# A minibinder for the PucR C-terminal helix-turn-helix domain

The target is the PucR C-terminal helix-turn-helix domain-containing protein from Pseudonocardia.

Target sequence: MLLALLGHERLGGFADAVLGPCDADPRGPELLRAVAAFVEHNGHWEATATALGVHRHTVRNRITAAEQVSGRRLSAAQDRHELWLALQARDLGRAGTDGVSPGGNGADRL

Starting binder: SMFKRYPPLAEYIYEFYKRNPDKFRRAYREFRRVIRRRREAGDDDLDDDEIFFEFLKVLIHSIKRAL

The predicted pose of the binder on its target:
């Protein structure tokens, strides 16, 4: 029986379609971490800043940059939800392939 | 809802909770607690889409804890 690899490939495809503009930007990982935290905290600036360990102005700058790169508005619920769901699909797609990479660095697990 | 526009994610969540009905029951209880707390705090942004999204957040977090 085939592994559930096909299901995880489809999750990856969805994530790539939505996150592609951010992935193409050198700042992408930093911007996407800010977006994820912002959506997790329901668009609350101070809570997001606390979660990221940065000042509120830094969060605002990263969210503004993410909006410019993605062409989306994080004040719009639909855009917030789609970006967050794409990030979760990427995480879940990677989790399904973790058993394919058995020789990971032990220090990364600490 | 926008969840319908992303069938692979919807299918993944459905299959996980089909296999894990006890985790679904726990996630649903947690979701109800989260919504109750937000309403008691006067959160004005809880339309039907935000409520459903909160449920998705709880469901996905529960999956990720099991991984």
């Amino acid at each position: 029986m085939l592994l559930a690899l096909l299901g995880h490939e489809r999750l990856g495809g969805f994530a790539d379609a939505v996150l592609g503009p951010c992935d193409a930007d050198p700042r992408g990982p930093e911007l996407l971490r800010a977006v994820a935290a912002f959506v997790e905290h329901n668009g609350h600036w101070e809570a997001t800043a606390t979660a990221l360990g940065v000042h509120r102005h830094t969060v605002r700058n990263r969210i503004t940059a993410a909006e410019q790169v993605s062409g989306r508005r994080l004040s719009a619920a639909q855009d917030r939800h789609e970006l967050w769901l794409a990030l979760q699909a990427r995480d879940l797609g990677r989790a399904g392939t973790d058993g394919v990479s058995p020789g990971g660095n032990g220090a990364d697990r600490l | 809802s926008m969840f319908k526009r992303y069938p692979p994610l919807a299918e993944y969540i459905y299959e996980f909770y089909k296999r894990n009905p006890d985790k679904f029951r726990r996630a649903y209880r947690e979701f109800r607690r989260v919504i109750r707390r937000r309403r008691e705090a006067g959160d004005d942004d809880l339309d039907d889409d935000e409520i459903f999204f909160e449920f998705l957040k709880v469901l996905i977090h529960s999956i990720k804890r099991a991984l």

All structures and binding changes here are predicted by a computational model, not observed in experiments.

## Helix 1 near target R10

Step 1 mutates the binder from E to P at position 11 and R to Q at position 38. As a result, much predicted affinity is lost, and the model cannot place the binder reliably. E11 forms a salt bridge with target R10, while R38 only grazes target N42. Proline removes the charge and lacks a backbone hydrogen-bond donor, so it may also distort helix 1.

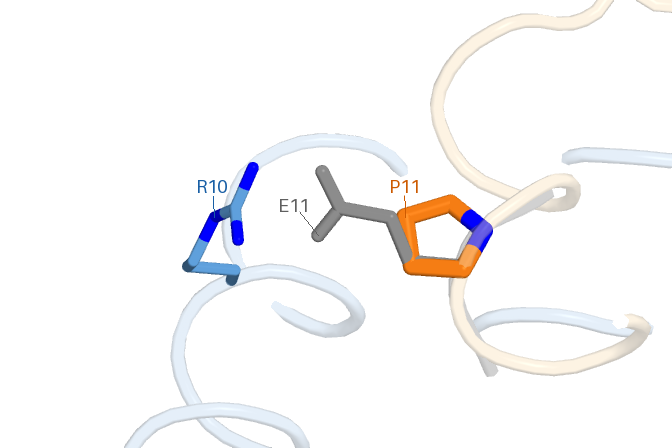
E to P at position 11 beside target R10, overlaid on the baseline pose, with the old side chain gray, the new one orange and target residues blue. Throughout, dashed lines are the polar contacts of just the one model drawn; some don't hold up in repeat predictions, and the text doesn't count them.

Step 2 makes P to G at position 7, E to A at position 11 and F to Y at position 24. The predicted outcome for target engagement is essentially no change, and the baseline stays. The salt bridge and P7's light touch on target R10 both disappear, and position 24 remains out of contact. The bridge thus looks dispensable, suggesting that lost charge alone does not explain step 1.

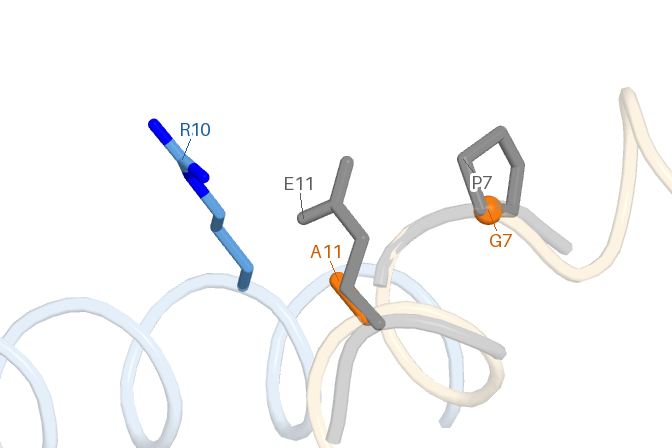
E to A at position 11 and P to G at position 7, beside target R10.

## The N-terminal loop and the hydrophobic face

Step 3 combines P to K at position 7, Y to M at position 12 and K to A at position 64. Calculations indicate that these mutations strongly disfavor complex formation, leaving no dependable pose. In the baseline, Y12 rests against target H8, L11 and L92, while K64 hydrogen-bonds to target Q88 and pairs with D91. Losing the ring or the amine could be costly, and the new lysine may repel target R10.

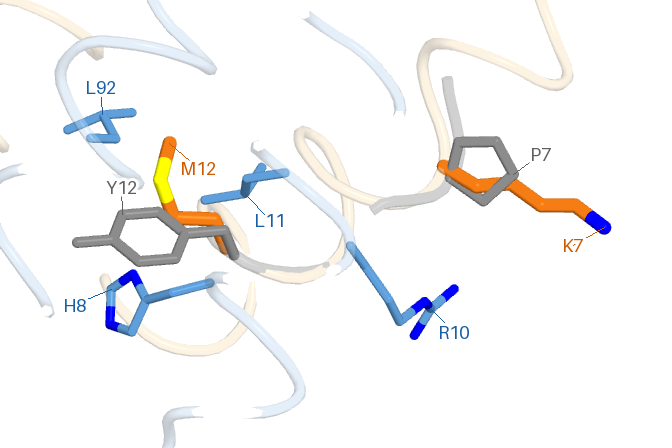
Y to M at position 12 and P to K at position 7, overlaid on the baseline pose with target H8, R10, L11 and L92.

Step 4 brings Y to V at position 6, Y to Q at position 12 and R to Q at position 38. This variant likely binds far more loosely than the baseline, and its placement is uncertain. Y6 lies against target F14 and E82 and hydrogen-bonds to the latter. Valine has neither the reach nor the hydroxyl, and glutamine at 12 offers a polar amide to target leucines.

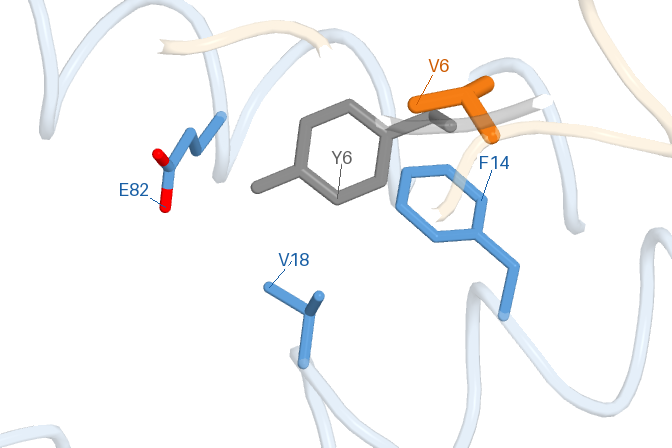
Y to V at position 6, overlaid on the baseline pose with target F14, V18 and E82.

Step 5 makes Y to M at position 6, L to F at position 9, D to Q at position 49 and L to E at position 67. Per the model, affinity probably falls sharply, with no trustworthy pose. L9 nestles among target L11, L85 and A89, where a ring may not fit. The variant also gives up the Y6 ring and puts a charge where L67 brushes target L92 and A95, so the cause is unresolved.

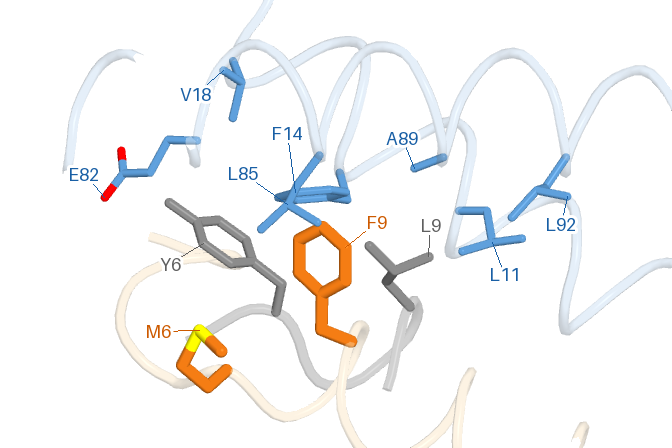
L to F at position 9 and Y to M at position 6, overlaid on the baseline pose with target L11, F14, E82, L85 and A89.

If the binder takes L to G at position 9, Y to I at position 12 and I to G at position 60, as in step 6, it is expected to bind far less strongly. No clear pose emerges. I60 normally covers target W84 and Q88, so the glycines strip hydrophobic surface from both contacting helices and probably make them less stable.

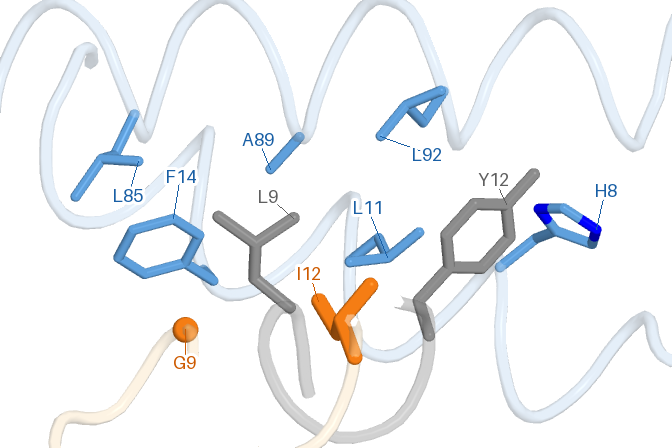
Y to I at position 12 and L to G at position 9, overlaid on the baseline pose with target H8, L11, L85, A89 and L92.

Step 7 introduces Y to A at position 6, P to M at position 8 and K to L at position 64. As a result, predicted affinity drops steeply and the pose becomes unreliable. Alanine cannot fill the space of Y6, and leucine cannot reproduce the polar bonds of K64 to target Q88 and D91. The effect of replacing P8, which lies against target R10 and L11, cannot be separated from these.

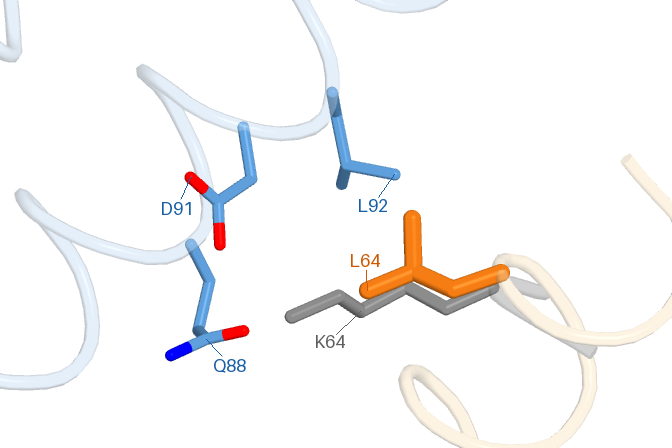
K to L at position 64, overlaid on the baseline pose with target Q88, D91 and L92.

## The rim of the interface

Step 8 makes E to R at position 15 and D to E at position 43. The predicted outcome is an improvement in engagement, and this variant becomes the baseline. Neither original residue holds a lasting contact. R15 now grazes target M1 and A4, and E43 grazes target H44.

Elsewhere, binder K57 gains a hydrogen bond to the backbone of target E40, and K64 settles against target D91. Binder L9 leaves target A89, and L56 eases away from target L85. The new contacts at the mutated sites are too faint to explain the gain, which may reflect a subtle reseating.

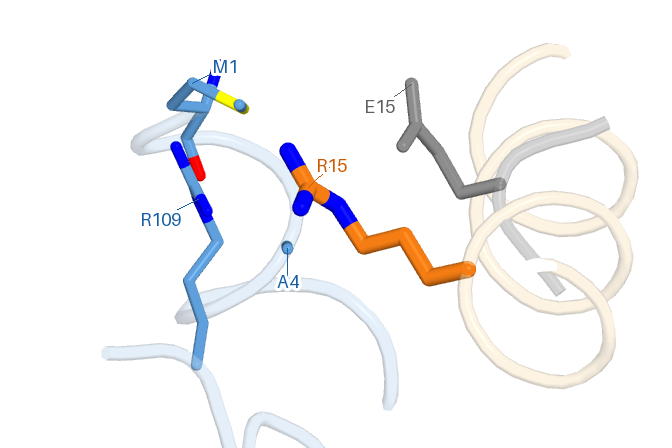
E to R at position 15, with target M1, A4 and R109.

## Binder positions 9 and 12

Step 9 pairs L to I at position 9 with Y to W at position 12. Calculations indicate that the pair heavily disfavors complex formation, and the pose is in doubt. Both sites stay hydrophobic, so shape is the likelier problem. Isoleucine branches closer to the backbone than the leucine touching target L11 and L85, and tryptophan may be too broad beside target H8 and L92.

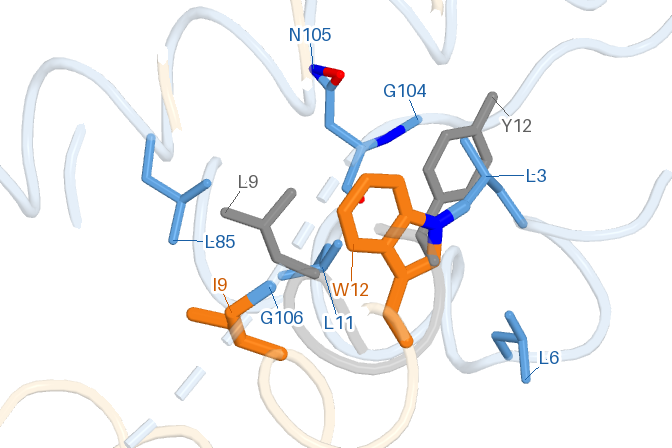
Y to W at position 12 and L to I at position 9, with target L3, L6, L11 and L85.

Step 10 makes Y to I at position 12 and R to K at position 38. The variant is likely a much looser binder than the baseline, with no reliable placement. R38 now lies against target N42, and lysine at least preserves its charge. The more drastic change is at 12, suggesting that hydrophobicity alone cannot replace tyrosine's flat ring.

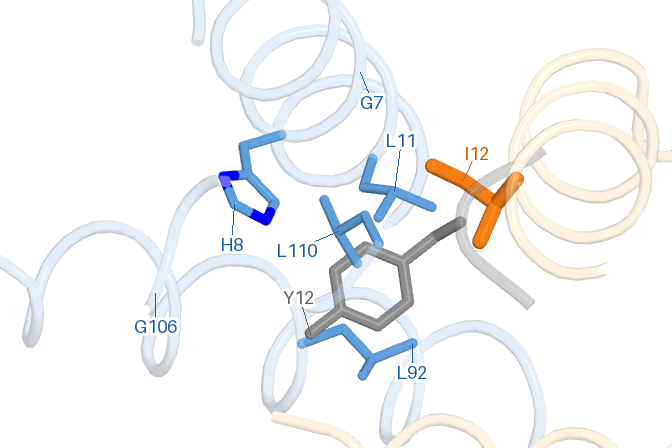
Y to I at position 12, with target H8, L11 and L92.

Step 11 makes L to V at position 9 and R to Q at position 38. Per the model, these mutations probably lower affinity, so the baseline stays. The pose shifts, with V9 meeting target F14 instead of L11 and L85. Q38 lets go of target N42, and binder M2 loses target L85. A shorter side chain at 9 may force the binder to reseat, though position 38 could contribute.

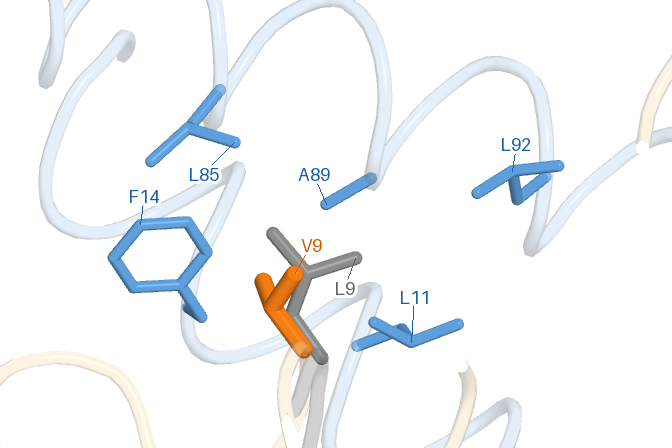
L to V at position 9, with target L11, F14, L85, A89 and L92.

## Helix 3 and its neighbors

If the binder takes D to H at position 49 and F to Y at position 53, as in step 12, it is predicted to bind much less strongly. Its position on the target is unresolved. D49 only skims target H81, whereas F53 sits among target V39, H81, W84 and L85. An added hydroxyl may crowd that site or be buried without a partner.

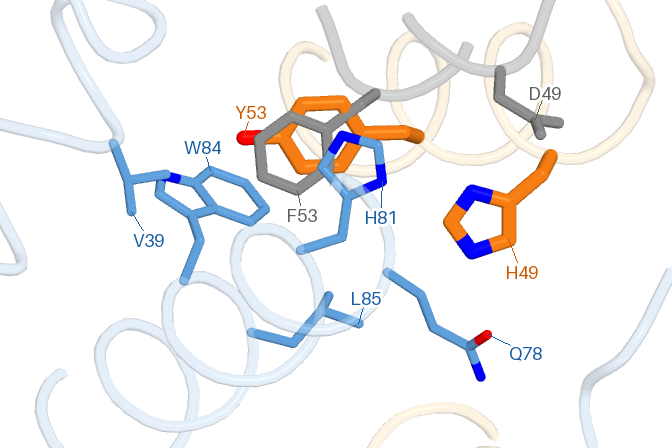
F to Y at position 53 and D to H at position 49, with target V39, Q78, H81, W84 and L85.

Step 13 makes Y to F at position 6, L to M at position 9, E to D at position 43 and I to M at position 60. As a result, predicted affinity is greatly reduced, and no credible pose remains. Each mutation is conservative, but together they remove the hydrogen bond from Y6 to target E82, reshape the contacts with target L11, W84 and L85, and undo part of step 8. Small misfits may add up.

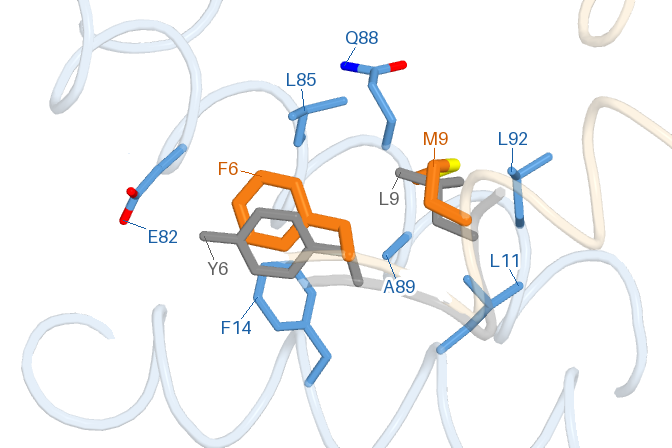
L to M at position 9 and Y to F at position 6, with target L11, F14, E82 and L85.

Step 14 makes P to V at position 8, L to M at position 56 and V to A at position 58. The predicted outcome is a large improvement in engagement, and all three mutations enter the baseline. P8 by now touches only target R10, whereas V8 also reaches L11. M56 grazes target L85 as leucine did, and position 58 stays out of contact. Better coverage of L11 may help, but these modest differences do not fully explain the gain.

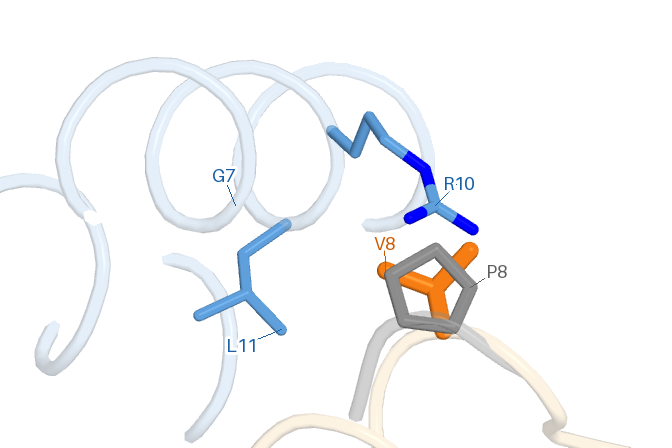
P to V at position 8, with target G7, R10 and L11.

Step 15 makes Y to F at position 17, E to A at position 40, F to E at position 52 and L to M at position 67. Calculations indicate that the set favors complex formation, and it becomes the baseline. Binder positions 17, 40 and 52 make no persistent target contact before or after. M67 lies fully against target L92 and A95, which leucine only brushed, and M56 closes onto target L85. Methionine's flexible reach plausibly suits this hydrophobic edge, although the other mutations may act through the fold.

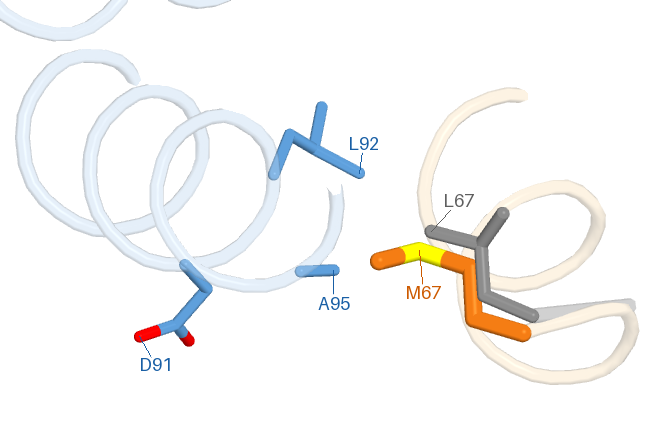
L to M at position 67, with target D91, L92 and A95.

Step 16 combines D to N at position 49, E to D at position 50 and F to Y at position 53. The variant likely binds far more weakly than the baseline and cannot be placed with confidence. E50 forms a salt bridge with target R80 that the shorter aspartate may not reach. Tyrosine at 53 recurs from step 12, strengthening the suspicion against it, though position 49 changes both times too.

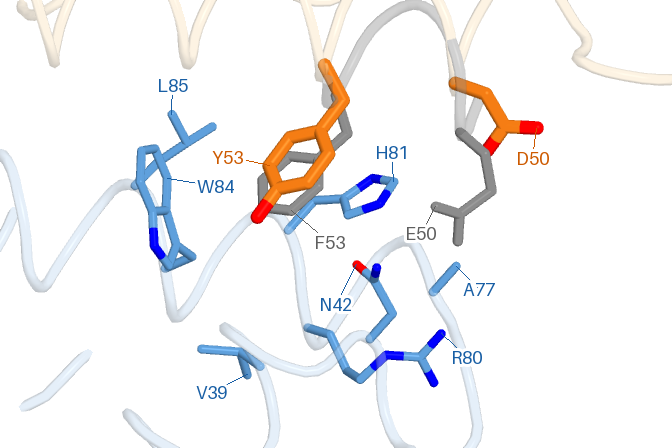
F to Y at position 53 and E to D at position 50, overlaid on the baseline pose with target V39, R80, H81, W84 and L85.

Step 17 makes V to A at position 8, E to Q at position 50 and K to Q at position 64. Per the model, affinity probably declines, and the baseline stands. A8 still touches target R10 and L11, but Q50 loses target R80. Q64 hydrogen-bonds to target Q88 and D91 without lysine's salt bridge. Neutral amides seem to be incomplete substitutes for these charges.

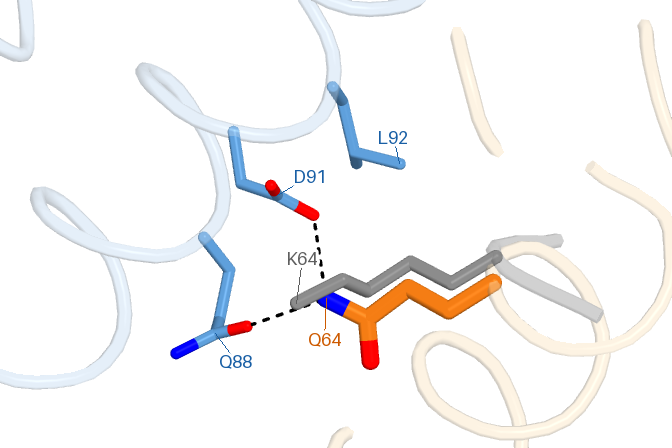
K to Q at position 64, with target Q88, D91 and L92.

## What the target wants

The best design carries the mutations of steps 8, 14 and 15. It has a confidently modelled interface and is predicted to bind far better than the starting binder.

Final binder: SMFKRYPVLAEYIYRFFKRNPDKFRRAYREFRRVIRRRRAAGEDDLDDDEIEFEFMKALIHSIKRAM

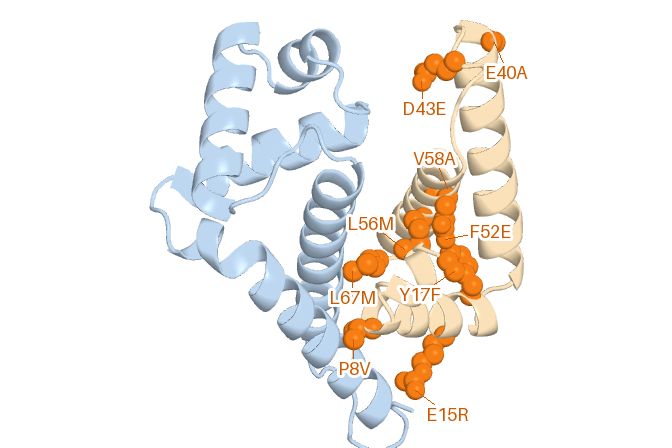
The final complex, with the target pale blue, the binder pale orange and side chains that differ from the start as orange spheres.

Because the mutations come in groups, preferences at single positions are inferences. The predictions favor keeping a closely fitted hydrophobic center: binder Y6 against target F14, E82 and L85, L9 against L85, Y12 against H8, L11 and L92, F53 among V39, H81, W84 and L85, and I60 over W84 and Q88. Every variant altering one of these binder positions fares worse, even with similar side chains.

Around that center, the predictions favor complementary charges, with binder E50 facing target R80 and K64 facing D91 and Q88. Binder K57 and H61, never varied, hydrogen-bond in the region of target E40 and N42. The bridge from binder E11 to target R10 appears optional.

Predicted gains accompany changes at the margins, including valine at binder position 8, arginine at 15, glutamate at 43 and methionine at 56 and 67. They argue for refining these edges while avoiding proline at 11, glycine at the hydrophobic helix contacts, a hydroxyl at 53, reshaped side chains at 6, 9 and 12, and loss of charge at 50 and 64.